# Nanobody substitutions against a Halogranum output domain

This site on the halobacterial output domain-containing protein from Halogranum posed a problem of mixed chemistry. Acidic side chains, a few arginines and small nonpolar patches lay across its strands, helices and loops, so a binder had to cover surface without leaving charges buried and unpaired. All structures and binding effects described here were computed, and however plausible, none was measured.

Target sequence: MNDEQANGRQSESLAPADRADAATATTVVLSYAPATERVATALSAESYRTYLCRTRRGPVAVGDEFEEFVSCGCGTTRDITLRVEDTVDGAVVTNETRFVFEPRDERGG

Starting nanobody: QVQLQESGGGLVQAGGSLRLSCAASGTIFSIGVTGWYRQAPGKERELVASIWVRGGTLYADSVKGRFTISRDNAKNTVYLQMNSLKPEDTAVYYCAVALSPDYVREGDYDYWGQGTQVTVSS

In silico complex, binder last:
């Protein structure tokens, strides 16, 4: 919920620079954990990218985290965490948004 | 034009270590995904390790815990530290760079080095 809109029902046609971030993100970079070869392969499937565009439509911000899962090819699923690392040209996920996946170190420090 | 040059291969006894280096003629490692691949005779080329622009890494299960990929952007060099080497690690090792962050599959890399032989004696 935006602060100056309180309830988000105000007219946004007058929005200034804040609306630049409301534009469609042409690319969203997502890091994943755990980082394994099987998870990386599962995330590369076009059907998975289409799934994310549908289920994660709407505004995103760098640092947002999503719990997801992938089929790992062994007859089971694997739980993963996705984190938004960058957005390009805007910050709204649409059907036109391209997802780019990169591994994330599990051992953050 | 970007050229990749591997070094550090050779003969080593099982249990030993080697450090491979991949030097670029330009500043490519800061903007691309870098991978080490290997190919043993009669086998398909396979991923060994890769490093993304933000420093995330991915390892083949067969090398995780034994190999470490790292990057020194100031030297335009990516390294593969290989410890606890086994005869099955014997292969030609290739450095490769993908400029598009969409590349997650082997074989989709834009630039490849010529390879360096690693031979692990039993």
């Amino acid at each position: 919920m935006n602060d100056e809109q309180a309830n988000g029902r105000q007219s946004e046609s007058l929005a200034p620079a804040d609306r630049a971030d409301a534009a469609t993100a042409t690319t969203v970079v997502l890091s994943y954990a755990p980082a394994t070869e099987r998870v990386a392969t599962a995330l590369s499937a076009e059907s998975y990218r289409t799934y994310l565009c549908r289920t994660r439509r709407g505004p995103v911000a760098v640092g947002d985290e999503f719990e997801e899962f992938v089929s790992c090819g062994c007859g089971t699923t694997r739980d993963i965490t996705l984190r938004v690392e960058d957005t390009v040209d805007g910050a709204v996920v649409t059907n036109e948004t391209r997802f780019v996946f990169e591994p994330r170190d599990e051992r953050g420090g | 034009q970007v050229q990749l040059q591997e070094s550090g291969g050779g003969l080593v006894q099982a249990g030993g270590s080697l450090r491979l280096s991949c030097a670029a003629s330009g500043t490519i490692f800061s903007i691309g995904v870098t991978g080490w691949y290997r190919q043993a005779p009669g086998k398909e080329r396979e991923l060994v390790a890769s490093i993304w622009v933000r420093g995330g890494t991915l390892y083949a299960d067969s090398v995780k815990g034994r190999f470490t990929i790292s990057r020194d952007n100031a030297k335009n060099t990516v390294y593969l530290q290989m410890n606890s080497l086994k005869p099955e690690d014997t292969a030609v090792y290739y450095c490769a760079v993908a400029l598009s962050p969409d590349y997650v599959r082997e074989g989709d890399y834009d630039y490849w080095g010529q390879g360096t032989q690693v031979t692990v004696s039993s």

Numbering runs sequentially along each chain and follows no antibody scheme.

In the starting binder's CDR2, W52 rested against target E102 and P103, while R54 lay against target E85 and formed salt bridges with D86 and E102. Binder T57 hydrogen-bonded to target D105, and L58 covered target A35, T36 and P103. In CDR3, P101 and D102 met target V100, D102 paired with target R98, and V104 touched target S44. Framework L47 leaned on target E37.

## Round 1: R54Y and G56R

With R54Y and G56R in CDR2, predicted binding was far weaker than for the starting design. No reliable pose emerged. Tyrosine could not reproduce the arginine's salt bridges to target D86 and E102, and a new arginine at 56, where glycine had grazed target P103 and D105, apparently did not compensate.

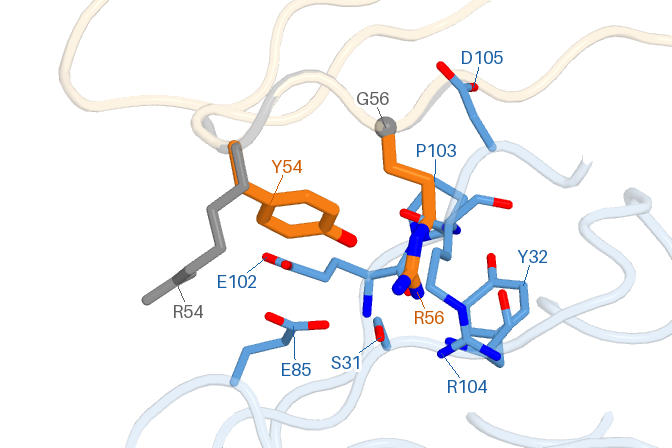
R54Y and G56R overlaid on the earlier pose near target E85, E102 and D105, with old side chains gray, new ones orange and target residues blue. These views use one predicted model apiece and draw its polar contacts as dashes; the text goes by what most predictions agree on, which may be fewer bonds.

## Round 2: R54K, L58V and P101L

Combining R54K and L58V in CDR2 with P101L in CDR3 made the nanobody much less likely to bind, by the model. Lysine kept the charge facing target D86 and E102 but lacked arginine's broad hydrogen-bonding group. Valine shortened the side chain that had covered target A35, T36 and P103, and leucine replaced the rigid ring on target V100. Without a dependable pose, any of these could have been responsible.

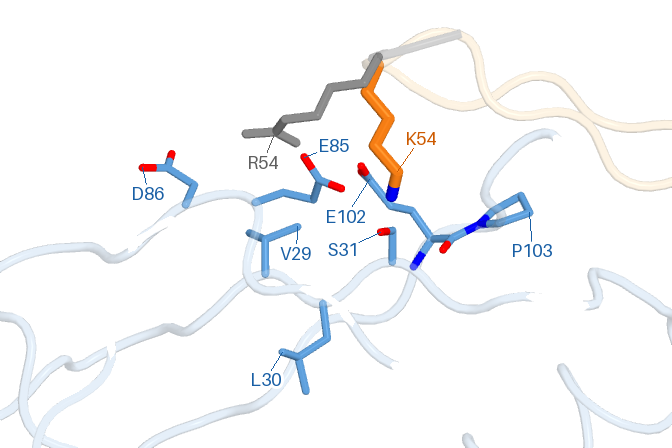
R54K superimposed on the earlier pose beside target E85, D86 and E102.

## Round 3: S100E and P101K

The CDR3 substitutions S100E and P101K left predicted binding about the same, and the starting design was kept. Binder position 100 made no lasting contact as either residue, and K101 only brushed target V100, where proline had packed. Binder V104 left target S44, while the backbone of framework D61 gained a hydrogen bond to target E37, perhaps offsetting the losses.

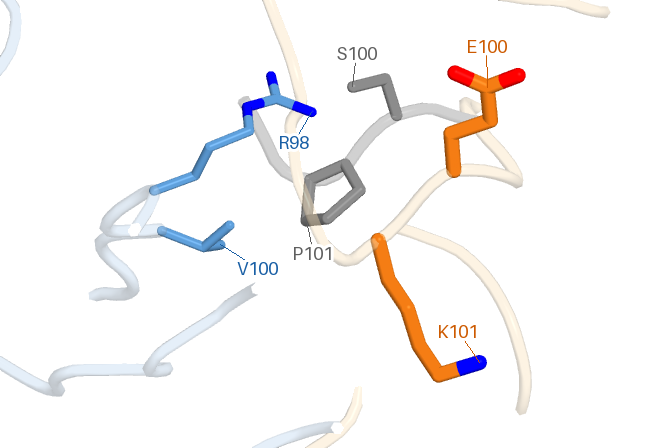
P101K and S100E with target R98 and V100.

## Round 4: R54Y and D102E

R54Y in CDR2 and D102E in CDR3 were together predicted to destabilize the complex. Binder Y54 lay against target V29, E85 and E102, and both it and V53 made backbone hydrogen bonds to that last residue, but the arginine's salt bridges were gone. The binder's new glutamate still paired with target R98, though it lost the packing on V100. At target S44, binder R105 replaced V104. The added contacts seemed a poor exchange for charge pairing at an acidic patch.

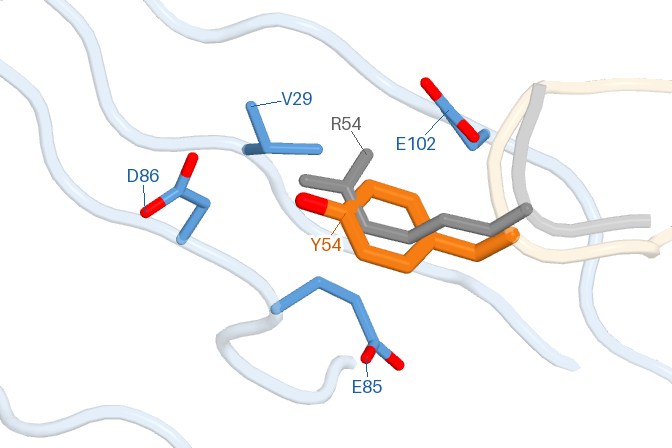
R54Y among target V29, E85, D86 and E102.

## Round 5: W52H and T57L

The CDR2 pair W52H and T57L was expected to reduce affinity. Histidine still met target E102 and P103, though with a smaller ring. Leucine, lacking a hydroxyl, gave up the hydrogen bond to target D105 and only skimmed A35 and P103. Binder R54 also traded its salt bridge with target E102 for a backbone hydrogen bond, so lost polar contacts may have contributed.

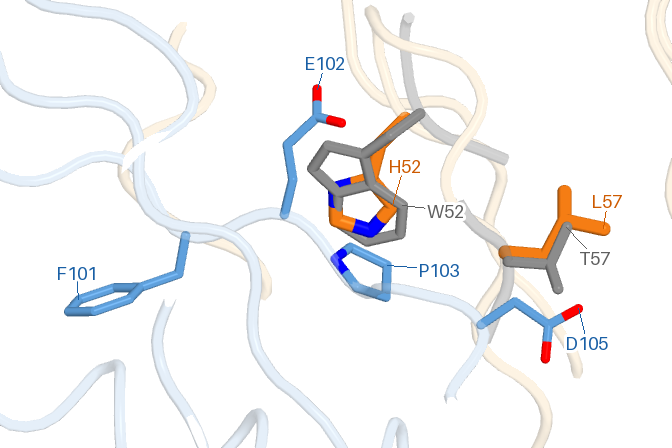
W52H and T57L beside target E102, P103 and D105.

## Round 6: G32N, D102I and R105L

Predicted binding was stronger with G32N in CDR1 and D102I and R105L in CDR3, and all three were carried forward in the best design so far. Where R105 had found no stable partner, leucine settled on target A40 and T41, whose methyl groups offered a suitable nonpolar surface. Binder I102 gave up the salt bridge to target R98 and only grazed V100 and F101. Binder N32, like the glycine before it, made no sustained contact.

Elsewhere, binder R54 moved a salt bridge from target D86 to E85, Y103 reached target R49, and the D61 backbone hydrogen-bonded to target E37, while V104 left target S44. The leucine's packing was a plausible source of the gain, but no substitution was tested alone.

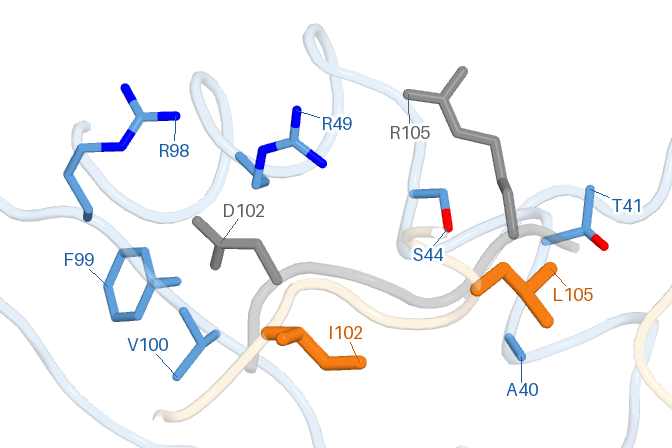
D102I and R105L with target A40, T41, R98 and V100.

## Round 7: W52R, P101K and V104T

Adding W52R in CDR2 and P101K and V104T in CDR3 was predicted to destabilize the round 6 complex severely. No trustworthy pose remained. Binder W52 had covered target E102 and P103, P101 had met target V29 and V100, and V104 had nestled against target Y32, A40 and F101. Making all three charged or polar probably sacrificed too much nonpolar packing, although P101K had been tolerated in round 3.

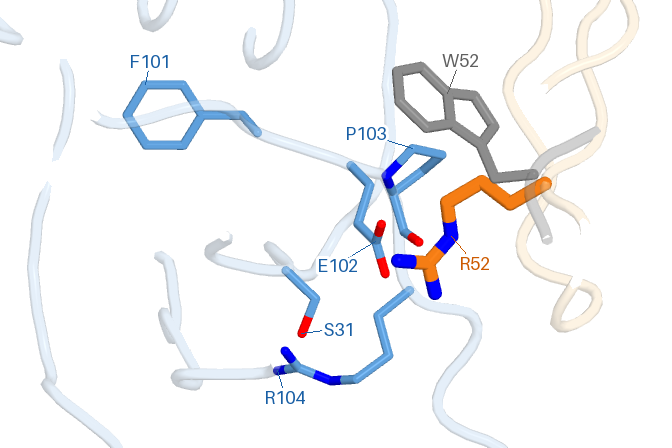
W52R placed on the earlier pose near target F101, E102 and P103.

## Round 8: R54I and Y103G

Expected affinity fell sharply with R54I in CDR2 and Y103G in CDR3. The binder could not be placed reliably. Isoleucine had no charge to offer target E85 and E102, and glycine removed the side chain that had lain against target R49 and R98 and hydrogen-bonded to the latter. Both loops therefore probably lost an attachment point.

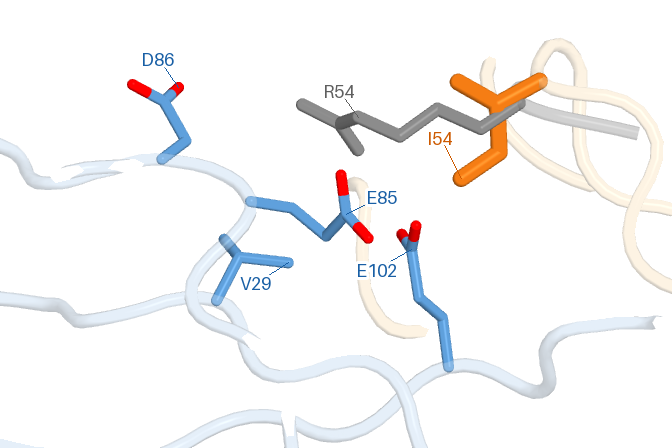
R54I overlaid on the earlier pose with target V29, E85, D86 and E102.

## Round 9: L58Y, V104G and L105I

By the model, L58Y in CDR2 with V104G and L105I in CDR3 made binding far less likely. The pose shifted, and Y58 met target E37 and A40, whereas leucine had spanned T36, A40 and P103. Binder G104 lost the packing on target Y32, A40 and F101 and merely brushed S44. Binder I105 kept target A40 but lost T41, and Y103 came off target R49. This suggested that side-chain shape mattered along the helix, beyond hydrophobicity alone.

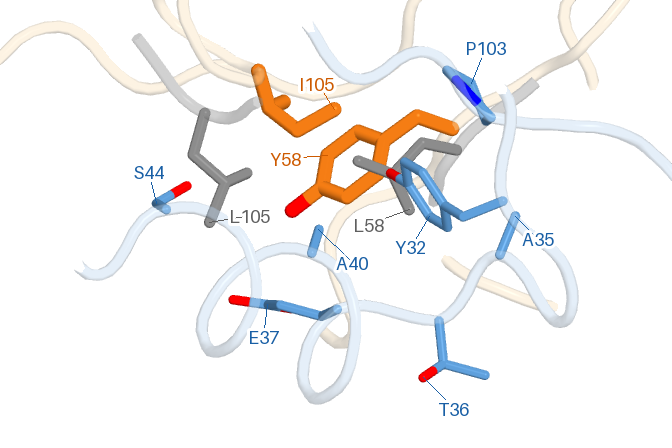
L58Y and L105I near target T36, E37, A40 and P103.

## Round 10: R54Q, Y59R and L105H

R54Q and Y59R in CDR2, together with L105H in CDR3, gave much weaker predicted binding. No convincing pose was found. Glutamine could donate hydrogen bonds but could not form salt bridges with target E85 and E102, and histidine was probably too polar for the patch at target A40 and T41. Binder Y59 had scarcely reached target E37, so its contacts explained little.

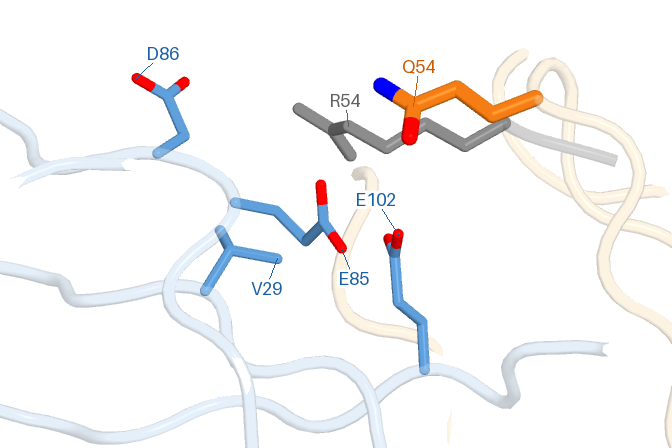
R54Q superimposed on the earlier pose beside target E85, D86 and E102.

## Round 11: R54K, L58F and L105M

R54K, L58F and L105M were expected to reduce affinity greatly. Although each preserved charge or hydrophobicity, the model settled on no clear pose. The fit may have depended on arginine's geometry between target E85 and E102, on leucine's shape against the surfaces around target A40, or on both.

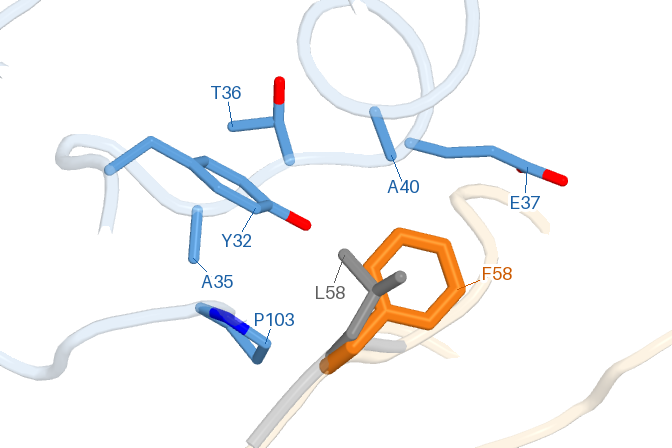
L58F laid onto the earlier pose near target T36, A40 and P103.

## Round 12: G56W and L58T

A large destabilization was predicted for G56W and L58T in CDR2. The binding pose became uncertain. Glycine had sat at the edge of target P103, R104 and D105, where tryptophan may have crowded the interface or distorted the loop. Threonine offered less nonpolar surface than leucine for target T36, A40 and P103.

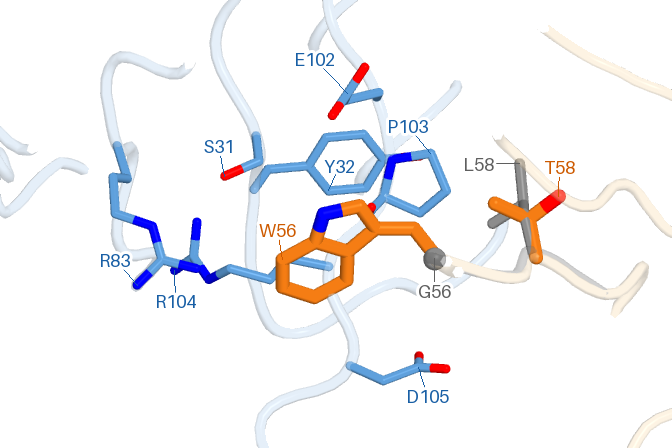
L58T and G56W overlaid on the earlier pose by target P103, R104 and D105.

## Round 13: G55P and G56M

With G55P and G56M, the modelled nanobody was far less likely to bind. It had no well-defined pose. The light contacts of these CDR2 glycines around target D105 did not explain so large a loss. Glycine allows backbone angles that other residues, especially proline, resist, so the loop's shape may have been disturbed.

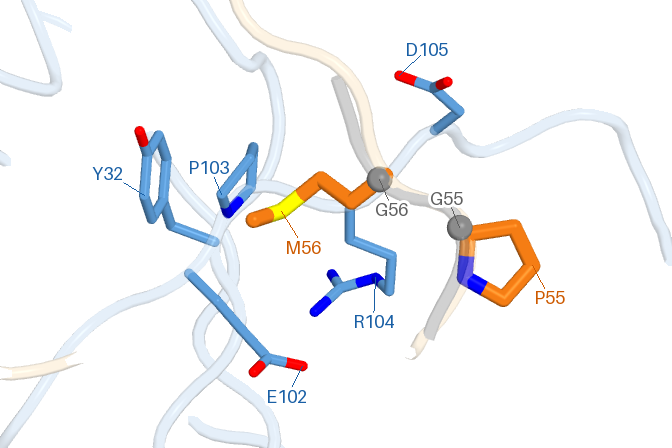
G56M and G55P placed on the earlier pose near target P103, R104 and D105.

## Round 14: W52Y and Y103D

W52Y in CDR2 and Y103D in CDR3 were expected to enhance affinity over the round 6 design, and both joined the best design so far. Tyrosine preserved the aromatic packing on target E102 and P103. Binder D103 formed a salt bridge with target R49, replacing the old ring's contacts with R49 and R98 and its hydrogen bond to R98.

The gain came even though binder V104 lost its packing on target Y32, A40 and F101. Pairing a carboxylate with the helical arginine was a reasonable explanation, but its effect could not be separated from that of W52Y.

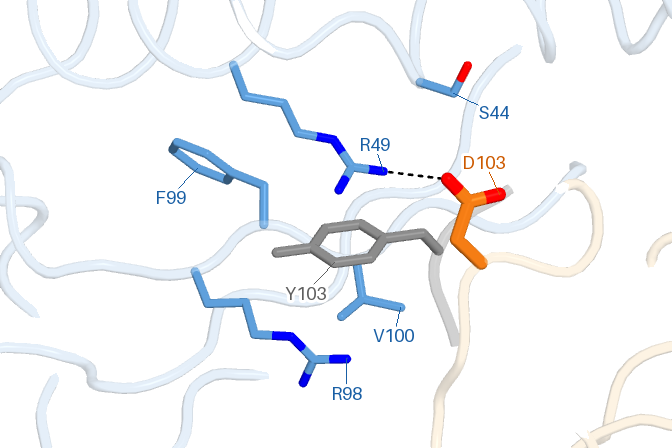
Y103D with target S44, R49 and R98.

## Round 15: G56P and L58A

Against the round 14 design, the CDR2 substitutions G56P and L58A made predicted binding far weaker. No credible pose resulted. Proline may have strained the loop beside target P103 and D105, and alanine was probably too short to span target T36, A40 and P103 as leucine had.

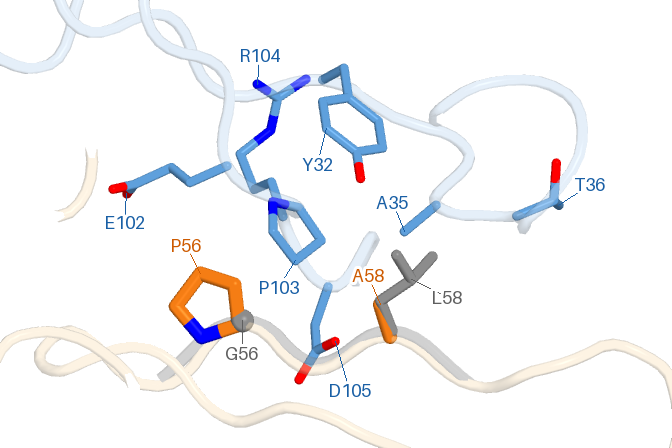
L58A and G56P superimposed on the earlier pose beside target T36, P103 and D105.

## Round 16: R54Y, G56D and L105Y

R54Y and G56D in CDR2, with L105Y in CDR3, were predicted to destabilize the complex greatly and were not kept. The binder's placement was again unresolved. Removing the positive partner of target E85 and E102 while adding an acid near target D105 probably spoiled the charge match. Tyrosine may also have been too bulky for target A40 and T41.

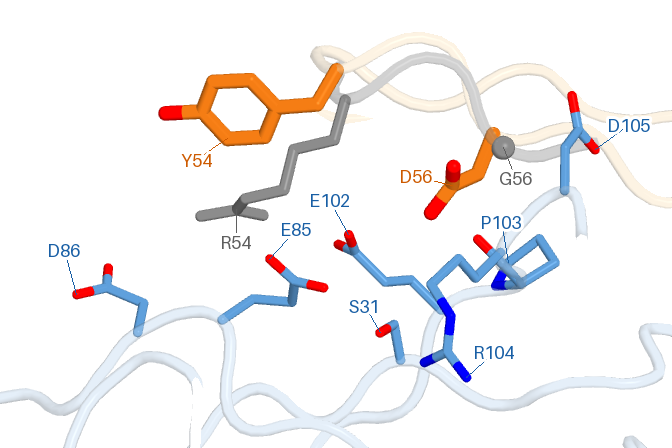
R54Y and G56D overlaid on the earlier pose near target E85, E102 and D105.

## The final design and what the target favored

The best design overall came from round 14 and carried G32N, W52Y, D102I, Y103D and R105L. Its predicted binding was far stronger than that of the starting nanobody, and its interface was modelled with confidence.

Final sequence: QVQLQESGGGLVQAGGSLRLSCAASGTIFSINVTGWYRQAPGKERELVASIYVRGGTLYADSVKGRFTISRDNAKNTVYLQMNSLKPEDTAVYYCAVALSPIDVLEGDYDYWGQGTQVTVSS

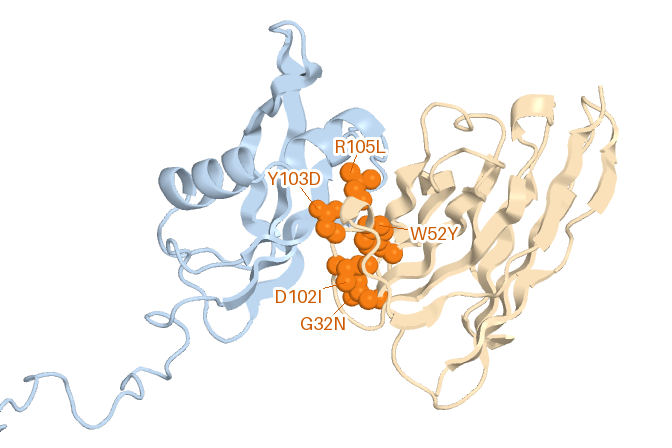
The final complex, with the target pale blue, the binder pale orange and the side chains that differ from the start shown as orange spheres.

In CDR2, the predictions favored an aromatic residue such as tyrosine at 52 over target E102 and P103, and arginine at 54 between target E85 and E102. They also favored a hydroxyl at 57 for target D105 and leucine at 58 across target T36, A40 and P103. In CDR3, the preferred design had proline at 101 on target V29 and V100, an acid at 103 facing target R49, and leucine at 105 on target A40 and T41. Framework D61 added a backbone hydrogen bond to target E37, although this brought two negative charges close together.

The predictions argued against replacing binder R54, G56 or L58, or L105 once it was in place. Every variant that did so fared worse, even with similar side chains, though each also carried other substitutions. Overall, they favored complementary charges at the target's acidic strands and at its R49, leucines on the small nonpolar patches, and a CDR2 loop that kept its glycines.